# Reading a nanobody interface on a methyltransferase domain

The target was a methyltransferase domain-containing protein from the Bacteroidota/Chlorobiota group, and the binder was a nanobody. All structures and binding outcomes here were computed rather than measured.

Target: MPSALRKWAYAHSGPLLKPASLFAWFFYSRFSDKIRLIIGSGDTLYKGWFPTDIKTLDLTNKKDFRRYFKKRKIDLVLIEHVLEHLEIADIEMMAQNIKEFANPNINIRVAVPDGFHADQAYIDHVRPGGTGPAADEHKHLFNYRSLSEIFVKFGYGFNLIEYWDEDRNFHSTYKNDDEKGHIKRCFLNHRKNKDGKPNYTSLIIDFYLTQP

Starting nanobody: QVQLVESGGGLVQAGDSLRLSCAASGRTLDNFMVAWFRQAPGKEREFVAAIVVPMKKTYYADSVRGRFTISKDNAKNTVNLRMNSLKSEDTAIYYCAASERISPLLVAYAEAYDYWGQGTQVTVSS

This is the structural model for those sequences.
């Protein structure tokens, strides 16, 4: 199927996708030990993870959250290269909605392009209006401070998993199979890093609830 | 793993200043929250000051605000507590604590910290 026809079919299939997703959710939620969500999954499917997209679960729509999470609250969320496409206000609404329907032990793994990356070619590729795929749709180039501050505003804590610091030094403790969500576009997994250098990395932050 | 070692304690007179240092080994503290707690004889451990290093945000107990300053020395990978205008009430064992699980709402809670130093004695005589 041609790419343009596939994109058109997706754009006009919304009324059918949500009922089908809710039907799949009924079985997933009854038989899963933990509720694991992929936000903005596209074609990504991970065993034990429930895929979502704006046409099935609108992050700013509390009614969507109520429909899915009436009986089962959220344990894990994976958001890979989605937030840089959203308005700040929409990210804030998402953080509030997730918090309302979260289990206390929730972990939210976020990966975005890293604005503190030392390589100018990387920055030119990923910045808003840059040369990379979808860069013309990017609204932000986050760093560990600017991304963490959005969530901290709503009471989240965080753990920095992969990032460049202000001195342009690279840090990563990311491991495959840590059960918190697989990141494809990171130092460990990206094909551009075959030489062992951090040619492509993501800013990866884990967020969680901080309740006394 | 992170190992924390405090230094800089000692005997001083009221009104004096001291600087405590918390040296970290094993890992950089750049992605940590770090705090000082203190415990006087016969009293419960109490929060003194904290820094959330990646946010460059500092927190102080009311009893020390304006007199004590917490800071991070990136070159030495240390967190320092400068204590000015010391009072006899500041006499205690001072402990450094750290956690990479940053919880800004919980900086004053000892339970939020995974790594602890051995403590350093500060004694303020009248």
């Amino acid at each position: 199927m041609p790419s343009a026809l596939r994109k058109w079919a997706y754009a006009h299939s919304g009324p059918l996708l949500k009922p089908a997703s809710l039907f799949a959710w009924f079985f997933y939620s009854r038989f899963s030990d933990k509720i694991r969500l992929i936000i903005g999954s596209g074609d990504t499917l991970y065993k034990g993870w429930f895929p979502t997209d704006i046409k099935t679960l609108d992050l700013t729509n509390k009614k969507d959250f109520r429909r899915y999470f009436k009986k089962r609250k959220i344990d894990l969320v994976l958001i890979e290269h989605v937030l840089e496409h959203l308005e700040i206000a929409d990210i804030e609404m998402m953080a509030q909605n997730i918090k309302e329907f979260a289990n206390p032990n929730i972990n939210i793994r976020v990966a975005v392009p890293d604005g503190f990356h030392a390589d100018q070619a990387y920055i030119d590729h990923v910045r808003p209006g840059g040369t990379g795929p979808a860069a013309d749709e990017h609204k932000h180039l986050f760093n560990y401070r600017s991304l963490s501050e959005i969530f901290v505003k709503f009471g989240y804590g965080f753990n920095l998993i992969e990032y460049w610091d202000e001195d342009r030094n690279f840090h990563s403790t990311y491991k495959n199979d840590d059960e918190k969500g697989h990141i494809k576009r990171c130092f460990l997994n990206h094909r551009k890093n075959k030489d062992g250098k951090p040619n492509y990395t993501s800013l990866i932050i884990d967020f969680y609830l901080t309740q006394p | 793993q992170v190992q924390l070692v405090e230094s800089g304690g000692g005997l001083v007179q009221a009104g004096d200043s001291l600087r405590l240092s918390c040296a970290a080994s094993g890992r950089t503290l750049d992605n940590f929250m770090v705090a000082w707690f203190r415990q006087a004889p016969g009293k419960e451990r109490e929060f003194v000051a904290a820094i959330v290093v990646p946010m460059k945000k500092t927190y102080y107990a009311d009893s020390v605000r304006g007199r004590f300053t917490i800071s991070k020395d990136n070159a030495k990978n240390t967190v320092n507590l400068r204590m000015n205008s010391l009072k006899s009430e500041d006499t205690a064992i001072y402990y450094c604590a750290a956690s990479e699980r940053i919880s800004p709402l919980l900086v004053a809670y000892a339970e939020a910290y995974d790594y602890w130093g051995q403590g350093t004695q500060v004694t303020v005589s009248s």

With each chain numbered sequentially, the nanobody's CDR1 sat by target L160, Y163 and D165. CDR2 lay across the helix carrying target Y144, R145 and V152 and the strand carrying F158. CDR3 hydrogen-bonded to that strand and reached the target's C-terminal tail. Each mutant was compared with the parent sequence, meaning the best design up to that point.

## CDR1 and the target's Y163 patch

After D30→L, the binder showed a large predicted gain in affinity. The aspartate had sat near the like charge of target D165, whereas leucine rested against D165 and Y163. Trading repulsion for nonpolar contact probably explained the gain, and this mutant became the parent sequence.

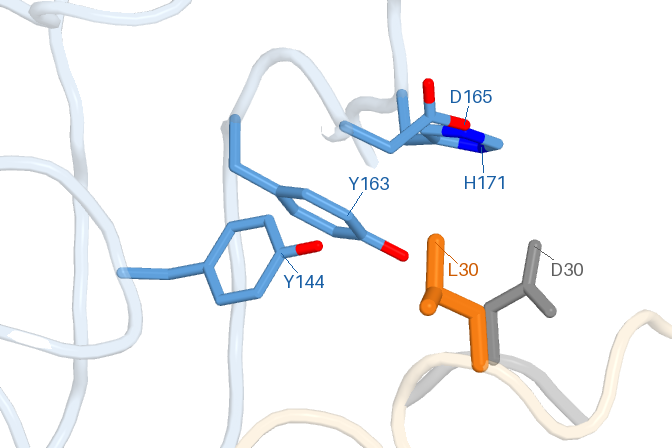
D30→L near target Y163 and D165, with the old side chain gray, the new one orange and target residues blue. Dashes in these pictures mark polar contacts in a single prediction; the description keeps to bonds found in a majority of the models.

According to the structural model, L30→N/N31→P/S103→A decreased binding. N30 hydrogen-bonded to target D165 but gave up Y163, P31 reached Y163, and A103 kept serine's contact with target T210. Losing the leucine was a plausible cause, though untested alone.

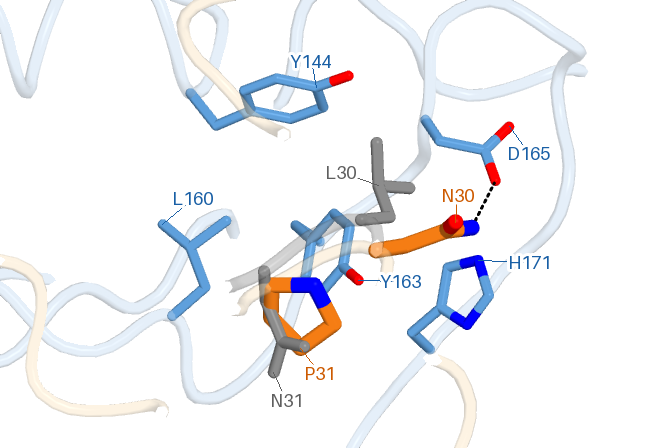
L30→N/N31→P near target L160, Y163 and D165.

Relative to the parent sequence, N31→I/E100→V/R101→L made the predicted interaction far weaker. The original residues had met target L160, grazed F158 and N159, and leaned on Y208, respectively. The mutant could not be placed reliably, leaving no contacts to identify a culprit.

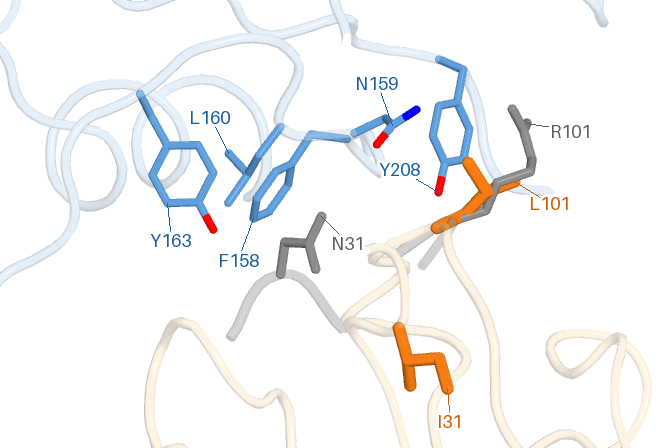
N31→I/R101→L near target L160, Y163 and Y208.

The model said N31→P strengthened the interface, and it was carried forward. Asparagine had touched target L160, while proline covered Y163 as well. Its nonpolar ring probably suited that pair and may have stiffened the loop. This also pointed to L30→N or S103→A as the earlier liability.

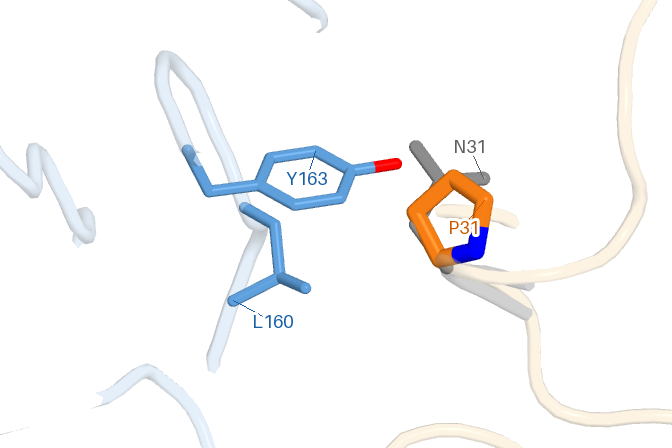
N31→P beside target L160 and Y163.

## Around target Y144 and F158

For the P54→D mutant, predicted affinity declined sharply. This CDR2 proline had nestled among target Y144, F158 and L160, with its backbone hydrogen-bonded to R145. No dependable complex emerged with aspartate, whose charge would presumably be costly to bury there.

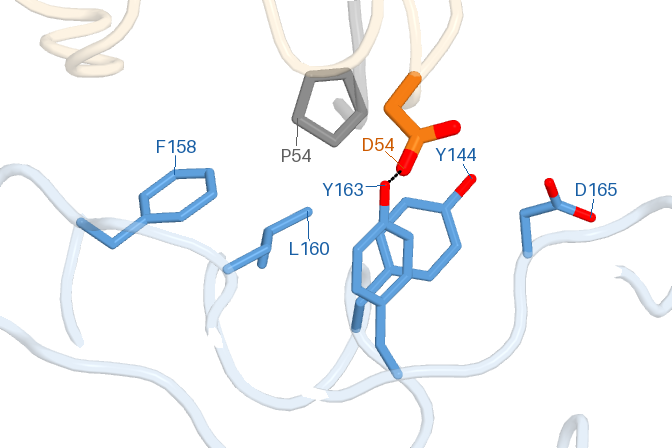
P54→D beside target Y144, F158 and L160.

After L30→F, the binder showed a predicted loss in affinity. Phenylalanine kept target Y163 and D165 and added Y144, while binder K56 stopped leaning on target R145. The ring may have been too bulky, but the contacts did not clearly explain the loss.

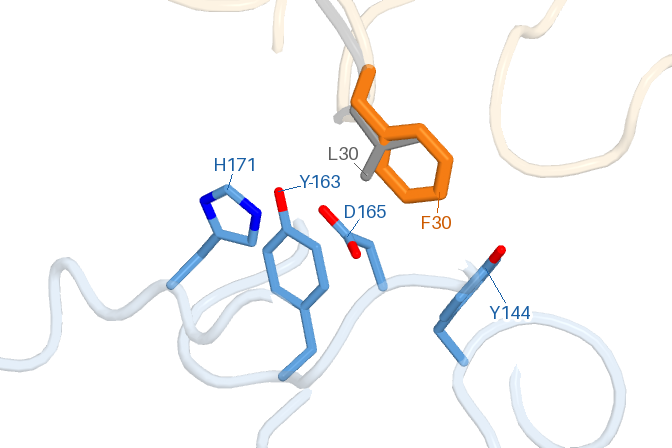
L30→F near target Y144, Y163 and D165.

According to the structural model, I102→E greatly decreased binding, leaving no trustworthy placement. In CDR3, I102 had lain against target F158, paired backbones with it, and made a backbone hydrogen bond to Y208. Glutamate could in principle make those bonds too, so a charge beside the aromatic ring was the likely problem.

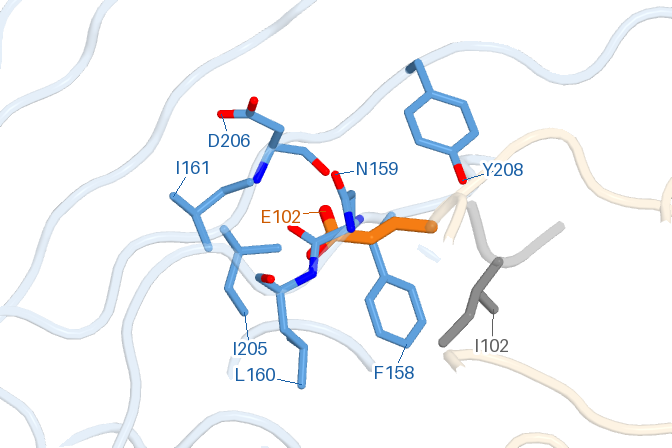
I102→E laid onto the earlier design's pose, near target F158 and Y208.

Relative to the parent sequence, L30→I/R101→Y/I102→M made the predicted interaction much weaker. The mutations disturbed the contacts with target Y163, Y208 and F158 together, and the binder's position became uncertain. Positions 30 and 102 stayed hydrophobic, so shape may have mattered, or the tyrosine may have been responsible.

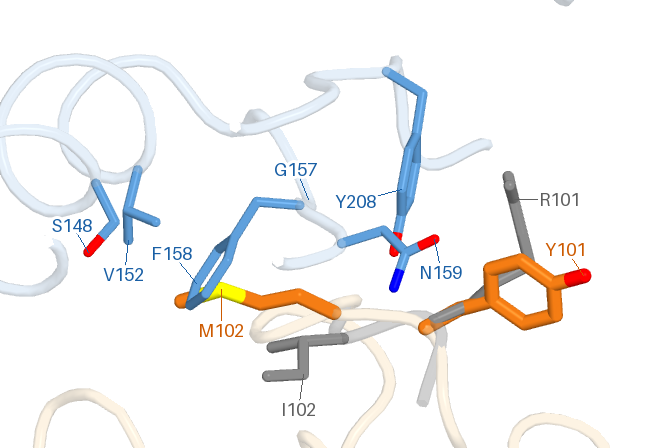
R101→Y/I102→M laid onto the earlier design's pose, near target F158 and Y208.

## The rim and the target's tail

The model said K56→Y left the interface about as strong as before. This CDR2 lysine had formed a salt bridge with target E166 but also lay against the positive R145. Tyrosine made no lasting contact, so attraction and repulsion may have roughly cancelled. The parent sequence kept K56.

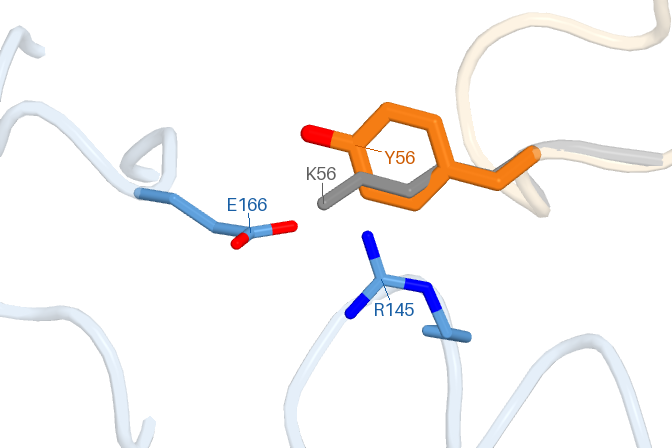
K56→Y near target R145 and E166.

For the E111→R mutant, predicted affinity held steady. Neither residue at this CDR3 position consistently touched the target, which probably explained why reversing the charge mattered so little. It was not adopted at this point.

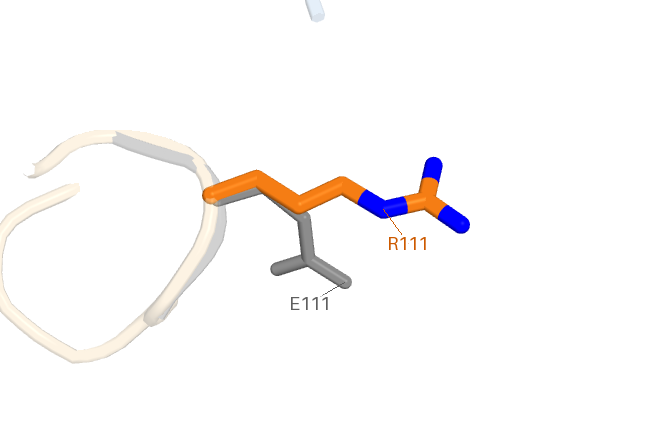
E111→R, with no target residue close enough to draw.

After R27→G/S103→Y/L106→H, the binder showed predicted parity with the parent sequence, which stayed unchanged. Glycine lost R27's glancing contact with target T173, and position 106 shifted from target T210 to Q211. Where serine had touched T210, Y103 spread over Y208 and T210 through P212 and hydrogen-bonded to the T210 backbone. That broader coverage brought no net benefit in this combination.

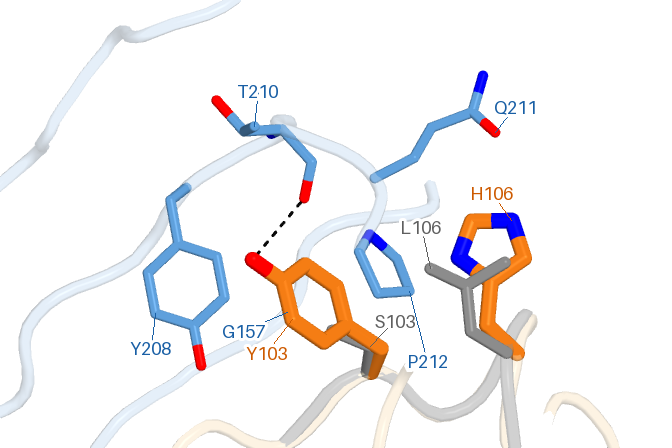
S103→Y/L106→H near target Y208, T210, Q211 and P212.

## The helix face and neighboring contacts

According to the structural model, M55→L/R101→K/E111→R increased binding, and all three mutations entered the parent sequence. In CDR2, L55 kept methionine's contacts with target V152 and F158 and exchanged E149 for R145. Position 101 left target Y208 and the like-charged K180 for Q211 and P212, making a backbone hydrogen bond to Q211. Binder A112 also bonded to Q211, which R111 only brushed. Since E111→R alone had been neutral, the other mutations were likelier contributors, but neither was isolated.

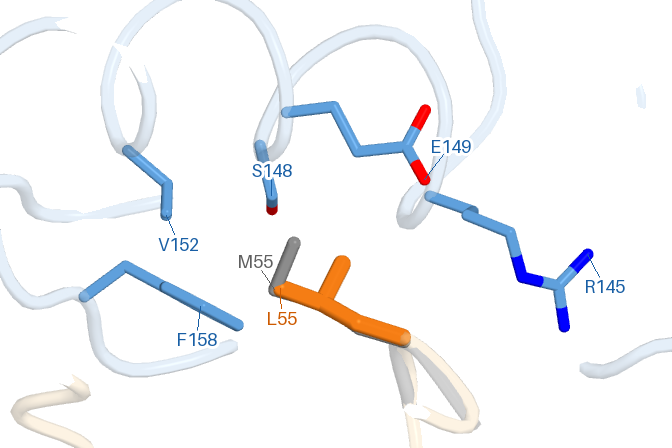
M55→L among target R145, E149, V152 and F158.

Relative to the parent sequence, L55→G made the predicted interaction far weaker. Glycine abandoned target V152 and F158 and scarcely reached R145. Binder P54 also lost its hydrogen bond to R145, and K56 its salt bridge, suggesting that leucine both filled a hydrophobic space and steadied CDR2.

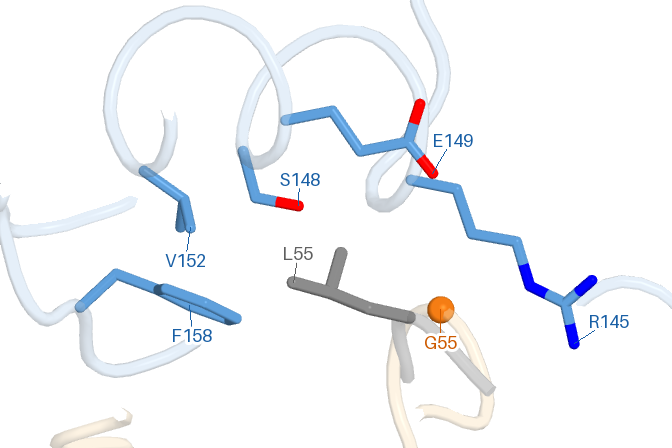
L55→G near target R145, V152 and F158.

The model said L55→Y weakened the interface severely. Tyrosine kept target R145 and F158, reached E149 and hydrogen-bonded to S148, but lost V152. Binder P54 came off F158, and K101 slipped back toward target Y208. The ring seemed too large to fit without shifting its neighbors.

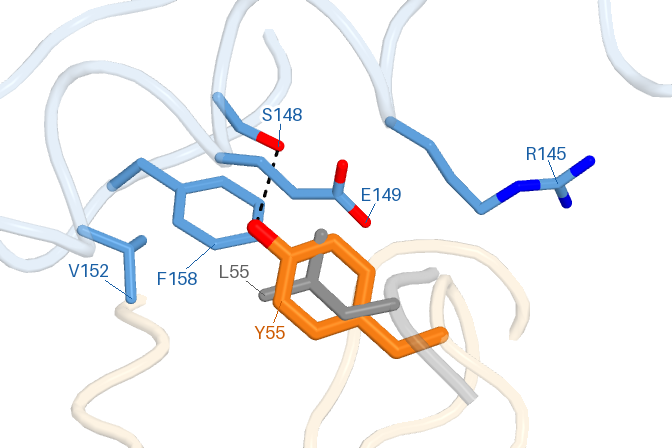
L55→Y near target R145, S148, E149 and F158.

For the L55→P/E100→D/I102→L mutant, predicted affinity declined steeply, with no credible docking. L55 and I102 had both rested against target F158, which E100 had skimmed. Reshaping so much around one ring probably spoiled the fit, though the individual effects were unresolved.

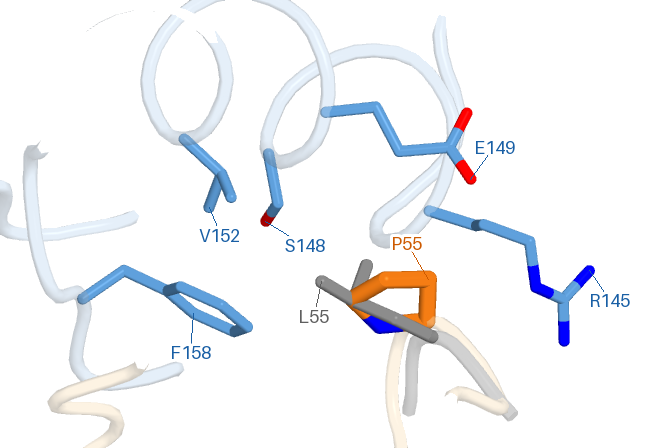
L55→P laid onto the earlier design's pose, near target R145, V152 and F158.

After L30→D/L55→F/K101→R, the binder showed a large predicted loss in affinity. D30 left target Y163 and D165 for H171, and R101 returned from the target's tail to Y208. F55 gained target Y144 but lost V152, while binder P54 lost F158, echoing the tyrosine mutant. Both the restored aspartate and the aromatic ring were reasonable suspects.

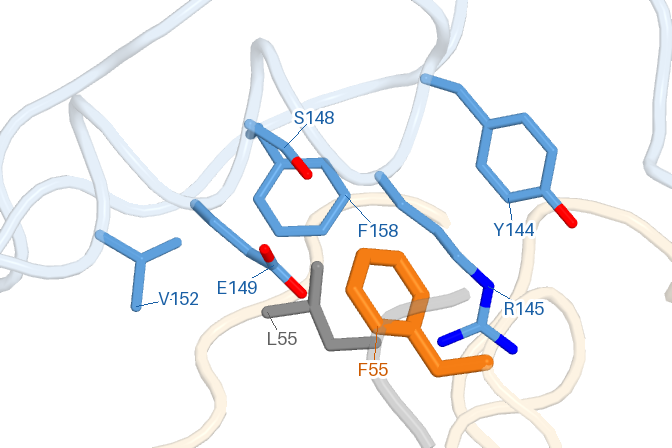
L55→F near target Y144, R145, V152 and F158.

## The strand edge and the loops beside it

According to the structural model, I102→T decreased binding. Threonine preserved isoleucine's backbone bonds and its contact with target F158, although binder K101 and A112 lost their bonds to target Q211. Its similar branching may have held the strand pairing, with less nonpolar surface to offer F158.

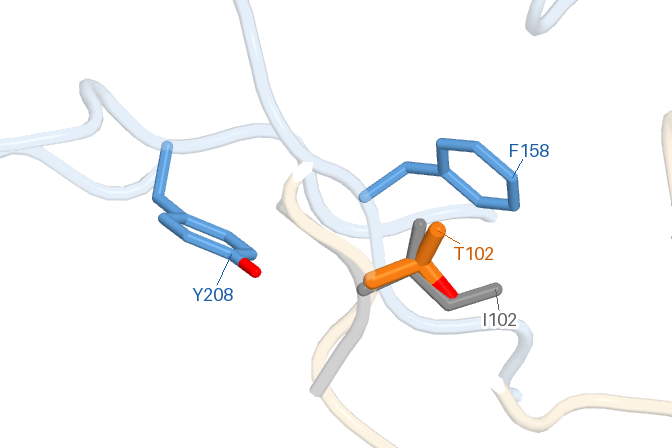
I102→T beside target F158 and Y208.

Relative to the parent sequence, L30→E/P31→G/L55→P made the predicted interaction far weaker, and no convincing complex formed. The mutations brought negative charge back near target D165, removed the ring covering L160 and Y163, and replaced the leucine against V152 and F158. Any of these could have contributed.

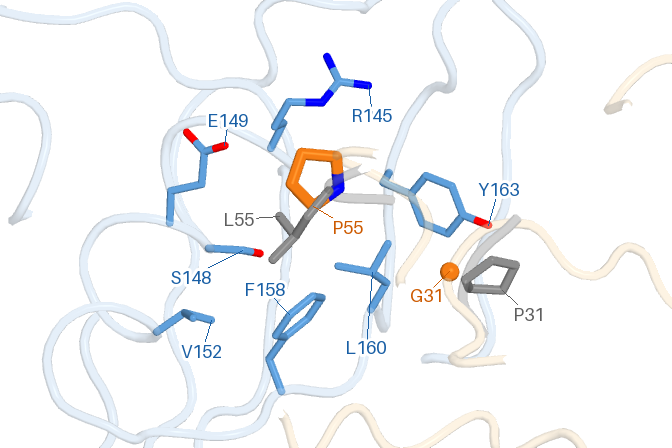
P31→G/L55→P laid onto the earlier design's pose, near target V152, F158, L160 and Y163.

## What this target wants

The best design carried D30→L/N31→P/M55→L/R101→K/E111→R. It was predicted to bind far better than the start, with a confidently modelled interface.

Final nanobody: QVQLVESGGGLVQAGDSLRLSCAASGRTLLPFMVAWFRQAPGKEREFVAAIVVPLKKTYYADSVRGRFTISKDNAKNTVNLRMNSLKSEDTAIYYCAASEKISPLLVAYARAYDYWGQGTQVTVSS

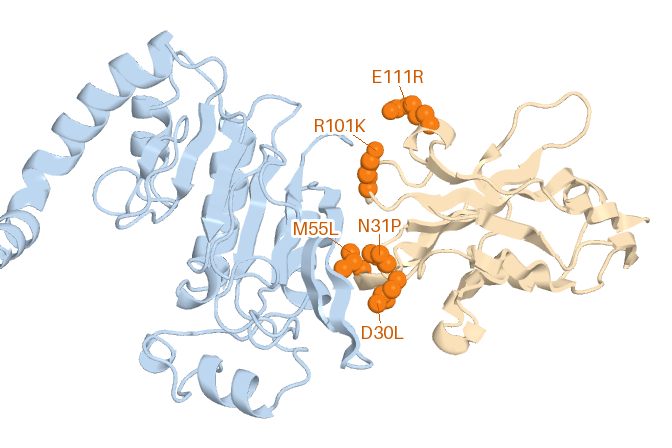
The whole final complex, with the target pale blue, the binder pale orange and side chains that differ from the start as orange spheres.

The predictions favored closely fitted nonpolar side chains over target F158, V152, L160 and Y163. In CDR1, that meant leucine at binder position 30 and proline at 31. In CDR2, it meant proline at 54 and a medium-sized aliphatic residue such as leucine at 55. In CDR3, isoleucine at 102 combined backbone pairing with nonpolar cover of F158. Lysine at 101 fitted the target's tail, though its own contribution was uncertain, while positions 56 and 111 tolerated the substitutions tried.

The predictions argued against acidic residues at binder positions 30, 54 and 102, aromatic rings at 30 and 55, glycine at 55, and threonine at 102. Extra contacts or a new hydrogen bond did not reliably improve predicted binding, especially when the hydrophobic center shifted to accommodate them.